Student: The surface this binder covers is a patch of helices, strands and loops on a PadR family transcriptional regulator from Capsulimonas.

The target sequence is MRRELPSGDLPALVLAVLSKGPSYGYAIAREVEALSDQALHMREGSLYPALRVLEQDGLIIGQWAPQTKGADRKVYTLTEAGRKEMVRRTQELRDYATVIHTVLGRIGDAQTA

The 63-residue minibinder starts as GLTIEEAEKMTTIELYKAGMELIEDEETRFNIFFIAKQYPRGKDKEAKRQLLKYLKEYLEENQ

How is each design judged?

Tutor: Against the parent sequence, meaning the best design so far. Every structure and effect comes from a prediction, and none is measured.

Student: Is the Y54M variant expected to keep, gain or lose binding to the target?

Tutor: Likely to gain binding. The starting binder has no reliable placement, whereas this design settles with M54, in its fourth helix, against target A71. Flexible methionine may fit beside that small alanine more easily than a rigid ring. This becomes the parent sequence.

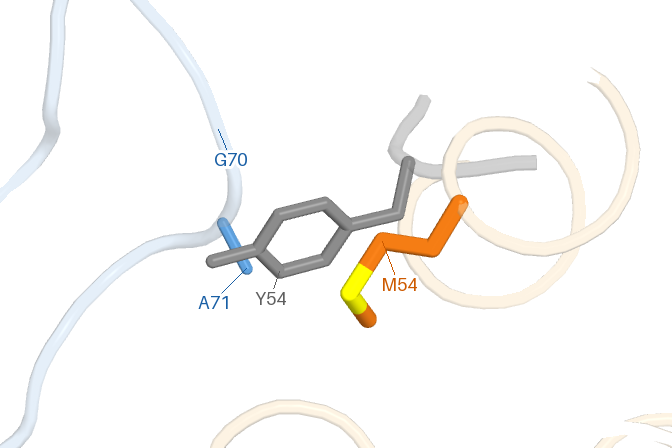
Y54M near target G70 and A71, with the old side chain gray, the new one orange and target residues blue. In every panel, a dashed line is a polar contact in that particular model; the discussion ignores those that don't recur across predictions.

Student: Tell me whether the K37M variant gains or loses affinity.

Tutor: It is predicted to lose affinity, so K37 stays. At this position in the binder's third helix, both lysine and methionine lie against target Y48. The replacement removes a charge, but the contacts don't explain the loss.

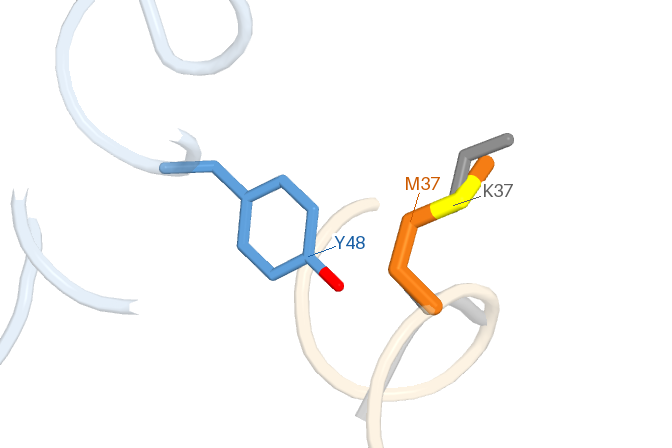
K37M beside target Y48.

Student: What does F33Y do to the binder's affinity?

Tutor: Lowers it, by prediction, and F33 is retained. Either ring, on the third helix, meets target E44, G45 and Y48. Elsewhere, binder F34 and K37 gain contacts, while Q38 leaves target K74 and Y39 leaves target D72. The cost may lie in that rearrangement.

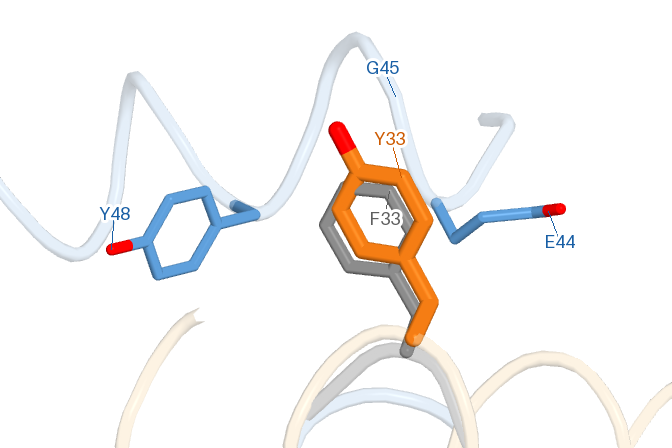
F33Y with target E44, G45 and Y48.

Student: Should R41P keep, gain or lose binding?

Tutor: Likely to lose binding, so it is dropped. Neither residue in this binder loop touches the target consistently. Proline restricts the backbone and might distort the loop, but the contacts offer no explanation.

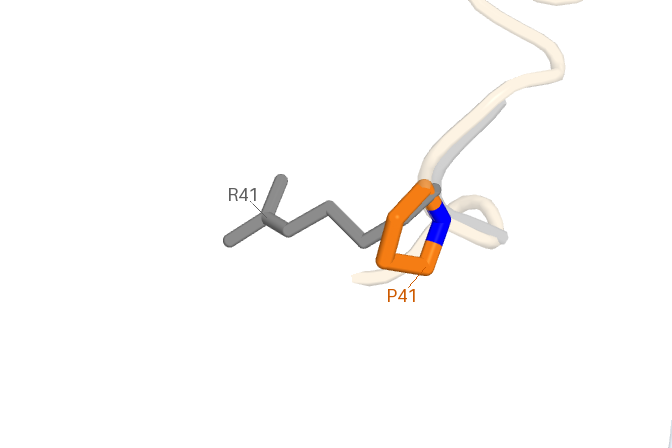
R41P, with no target residue close enough to draw.

Student: Does F34S gain or lose affinity?

Tutor: It gains predicted affinity and joins the parent sequence. On the third helix, F34 touches target Y48, L51 and Y76, while serine reaches only Y48. Binder F30 picks up target Y48 and Q38 picks up W64, though K37 loses target Y48 and Q38 loses K74. In this sequence, the smaller residue may let its neighbours settle differently.

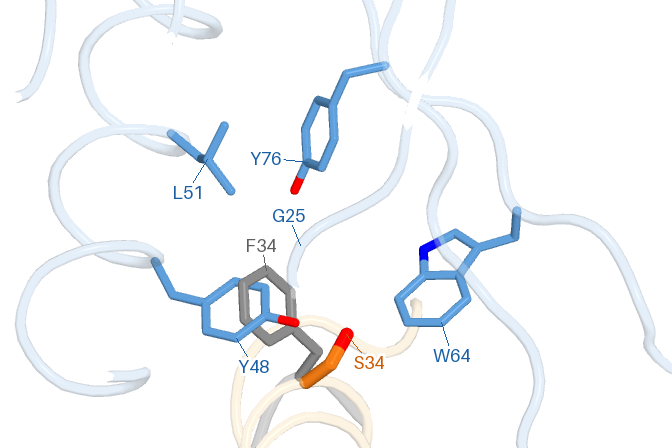
F34S among target G25, Y48, L51, W64 and Y76.

Student: What do M20R and F30V together do to affinity?

Tutor: Lower it sharply in the prediction, and neither is kept. Binder M20, in the second helix, rests on target E44. F30, in the third, nestles among target G25, Y26, A29, R43, E44, L47 and Y48. With both replaced, no dependable pose emerges. Valine may be too small for that site, but the two effects can't be separated.

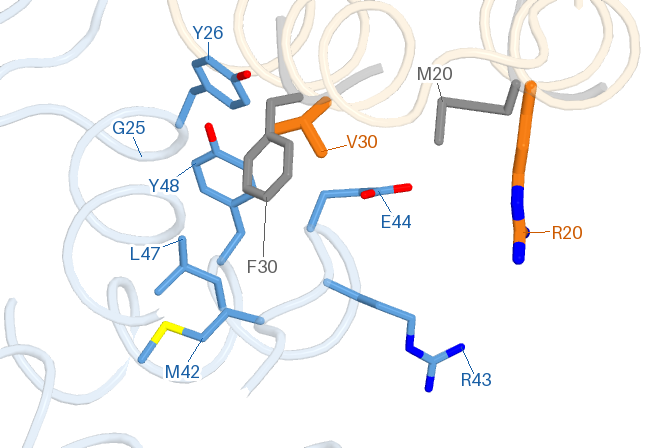
F30V and M20R laid onto the earlier pose, near target G25, Y26, M42, R43, E44, L47 and Y48.

Student: Is K37M with K53I expected to keep, gain or lose binding?

Tutor: Likely to lose binding, so both lysines stay. Position 37 has no lasting contact either way. I53, in the fourth helix, reaches target G70 and A71, which K53 does not. However, binder N31 and I35 lose target A71, and Q38 trades its hydrogen bond to target Y76 for one to the Y48 backbone. Neither replacement can be blamed alone.

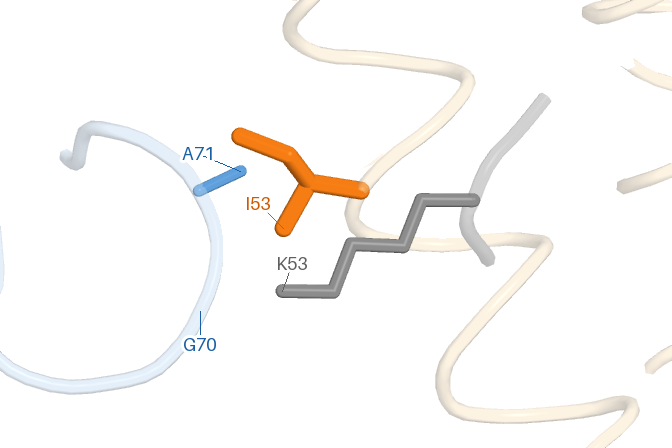
K53I beside target G70 and A71.

Student: Tell me whether K37M alone gains or loses affinity in the current parent sequence.

Tutor: It loses a great deal of predicted affinity and is discarded. Where K37 has no stable partner, methionine just grazes target Y48, P49 and R52. Binder Q50 and K53 gain contacts, but M20 and R29 both lose target E44, and N31 loses A71. The binder appears to shift unfavorably.

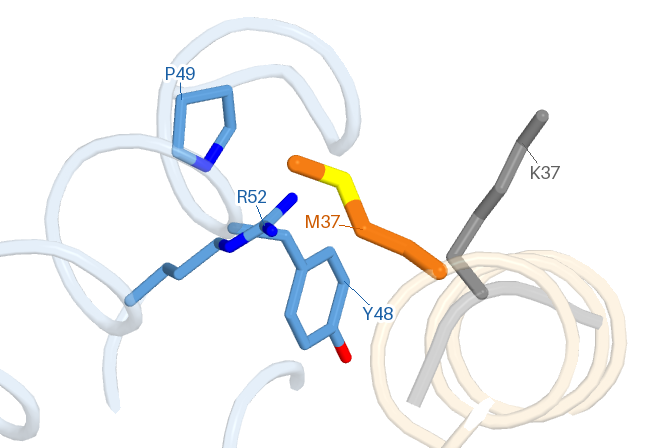
K37M near target Y48, P49 and R52.

Student: What does F33Y do to affinity now that S34 is present?

Tutor: Nothing meaningful; predicted affinity holds steady, and F33 stays. Both rings meet target E44, G45 and Y48. The added hydroxyl seems tolerable here but finds no hydrogen bond with the target.

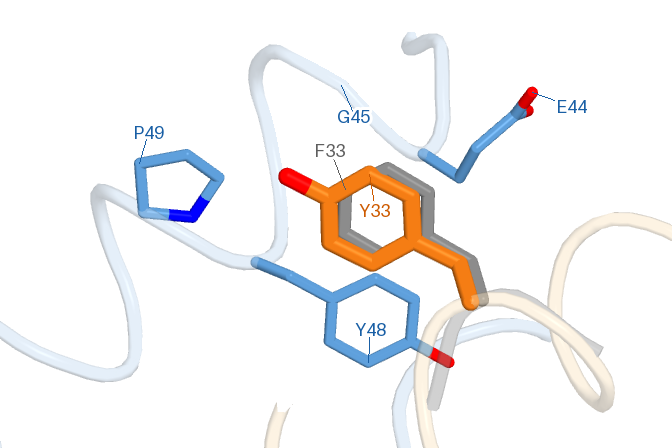
F33Y with target E44, G45, Y48 and P49.

Student: Should F30W keep, gain or lose binding?

Tutor: Likely to keep it, leaving the parent sequence unchanged. Tryptophan retains the phenylalanine's partners and adds target M42. Binder E27 and N31 gain hydrogen bonds, while M20 and R29 lose target E44. The site apparently accepts a larger aromatic ring, with gains and losses balancing.

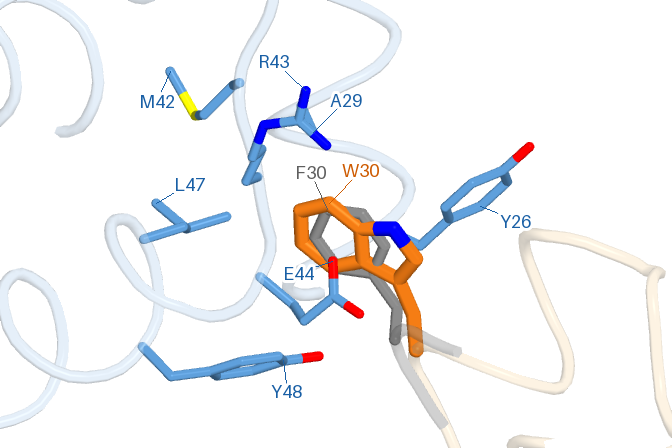
F30W among target Y26, A29, M42, R43, E44, L47 and Y48.

Student: Does Y39F gain or lose affinity?

Tutor: It is computed to lose affinity, so Y39 stays. This binder loop residue touches target W64 and D72 and hydrogen bonds to D72. Phenylalanine keeps only W64, suggesting that the hydroxyl is what holds the aspartate.

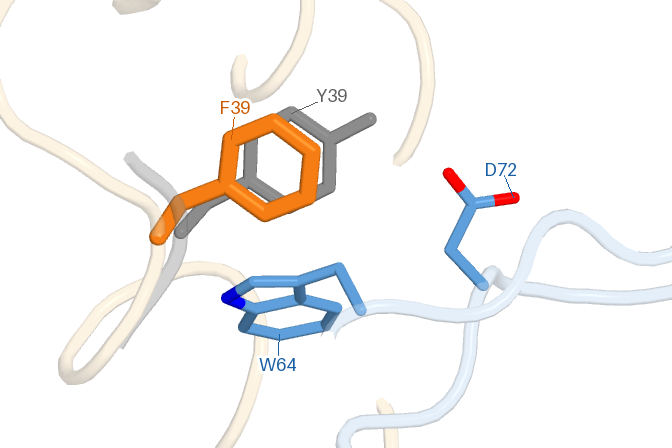
Y39F with target W64 and D72.

Student: What does R29I do to affinity?

Tutor: Lowers it greatly, as modelled, and it is set aside. Binder R29, on the third helix, forms a salt bridge with target E44. With isoleucine, the binder has no reliable placement. Losing the charge pair may contribute, but F30W loses that bridge without penalty, so it is probably not the whole cause.

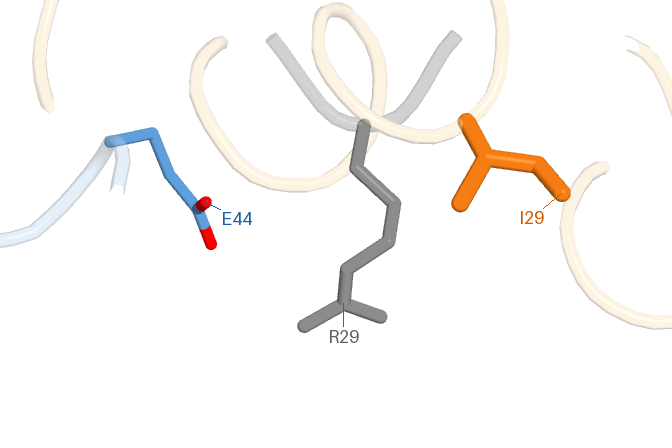
R29I beside target E44.

Student: Is Q50E expected to keep, gain or lose binding?

Tutor: Likely to lose binding by a wide margin, so Q50 stays. From the fourth helix, this glutamine hydrogen bonds to both the side chain and backbone of target D72. Glutamate lacks the amide donor and brings a negative charge beside that aspartate, which probably repels it.

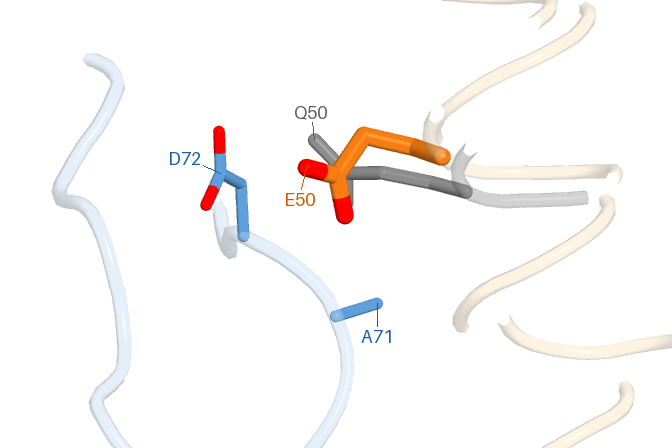
Q50E near target A71 and D72.

Student: Tell me whether N31D with Q38D gains or loses affinity.

Tutor: It is predicted to gain affinity, and both third-helix replacements enter the parent sequence. D31 keeps the asparagine's contact with target A71 and adds a salt bridge to R73. Q38 touches target Y48 and W64 and hydrogen bonds to Y76; D38 instead pairs with R52 and K74, despite lying near E55. The acids plausibly suit these basic residues, though neither can be credited separately.

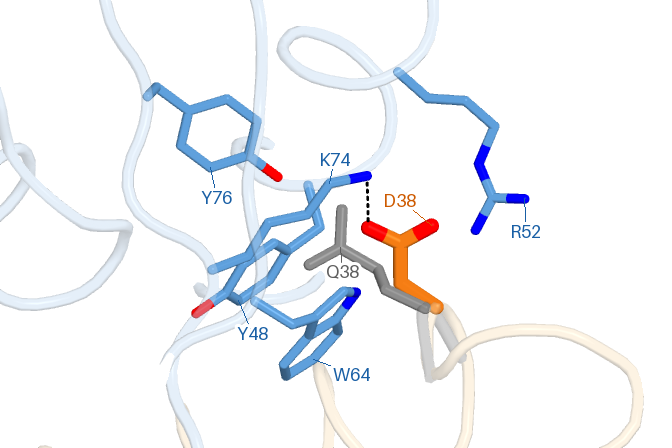
Q38D among target Y48, R52, W64, K74 and Y76.

Student: What does S34F, restoring the original residue, do to affinity?

Tutor: Raises it in the prediction, and it is carried forward. Serine touches only target Y48, while the ring also reaches G25, L51 and Y76. Binder K37 and D38 now engage target Y48, although F30 lets go of it and I35 leaves A71 and D72. Since the opposite replacement is favored earlier, the ring's value seems to depend on its neighbours, now D31 and D38.

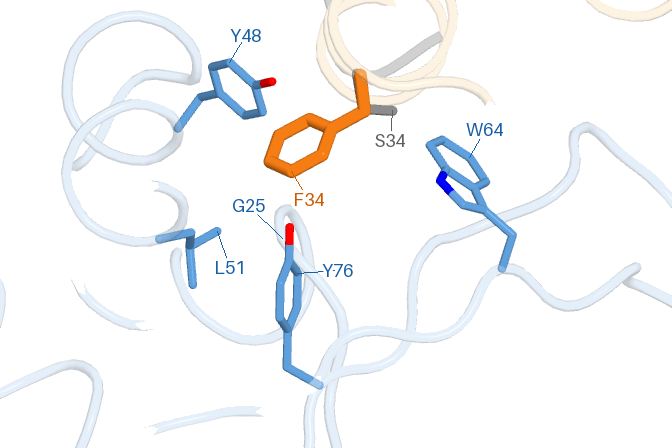
S34F among target G25, Y48, L51, W64 and Y76.

Student: Should F30R keep, gain or lose binding?

Tutor: Likely to lose binding heavily, so F30 stays. Its ring sits among target G25, Y26, A29, R43 and E44, and with arginine no dependable pose is found. A flexible, charged chain probably cannot fill the site as an aromatic ring does.

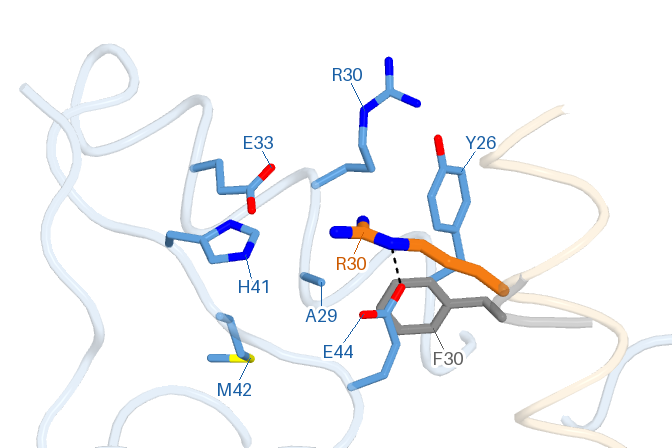
Binder F30R near target Y26, A29, R30, E33, H41, M42 and E44.

Student: Which design is best overall?

Tutor: The one carrying Y54M, N31D and Q38D, with F34 restored. It is predicted to bind far better than the start, with a confidently modelled interface.

Its sequence is GLTIEEAEKMTTIELYKAGMELIEDEETRFDIFFIAKDYPRGKDKEAKRQLLKMLKEYLEENQ

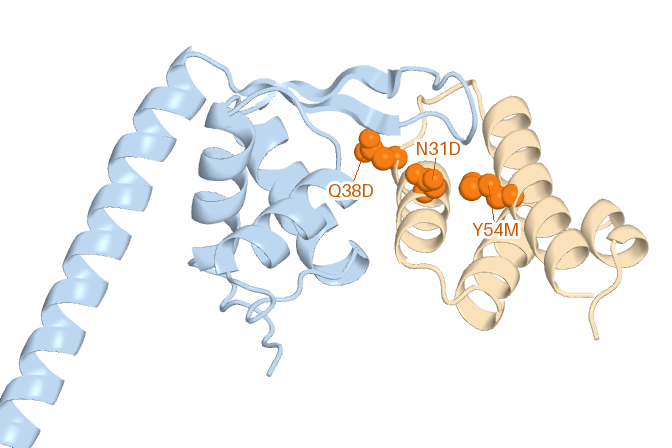
The whole final complex, with the target pale blue, the binder pale orange and side chains that differ from the start as orange spheres.

Student: What does this target want from a binder?

Tutor: The predictions favor an aromatic face on the binder's third helix. Position 30 takes phenylalanine or tryptophan against target G25, Y26 and A29. F33 covers target G45 and Y48, and tyrosine there adds nothing. F34 reaches target L51 and Y76, but is favored over serine only in the sequence with D31 and D38.

Around that face, they favor complementary charges: binder R29 opposite target E44, and the aspartates at 31 and 38, as a pair, opposite target R73 and K74. Target D72 suits hydrogen bond donors, binder Y39 and Q50, and neighbouring A71 suits methionine at binder position 54.

The predictions argue against arginine at binder position 30, isoleucine at 29, methionine at 37, proline at 41, the M20R and F30V combination, removing the Y39 hydroxyl, and an acid at 50 facing target D72.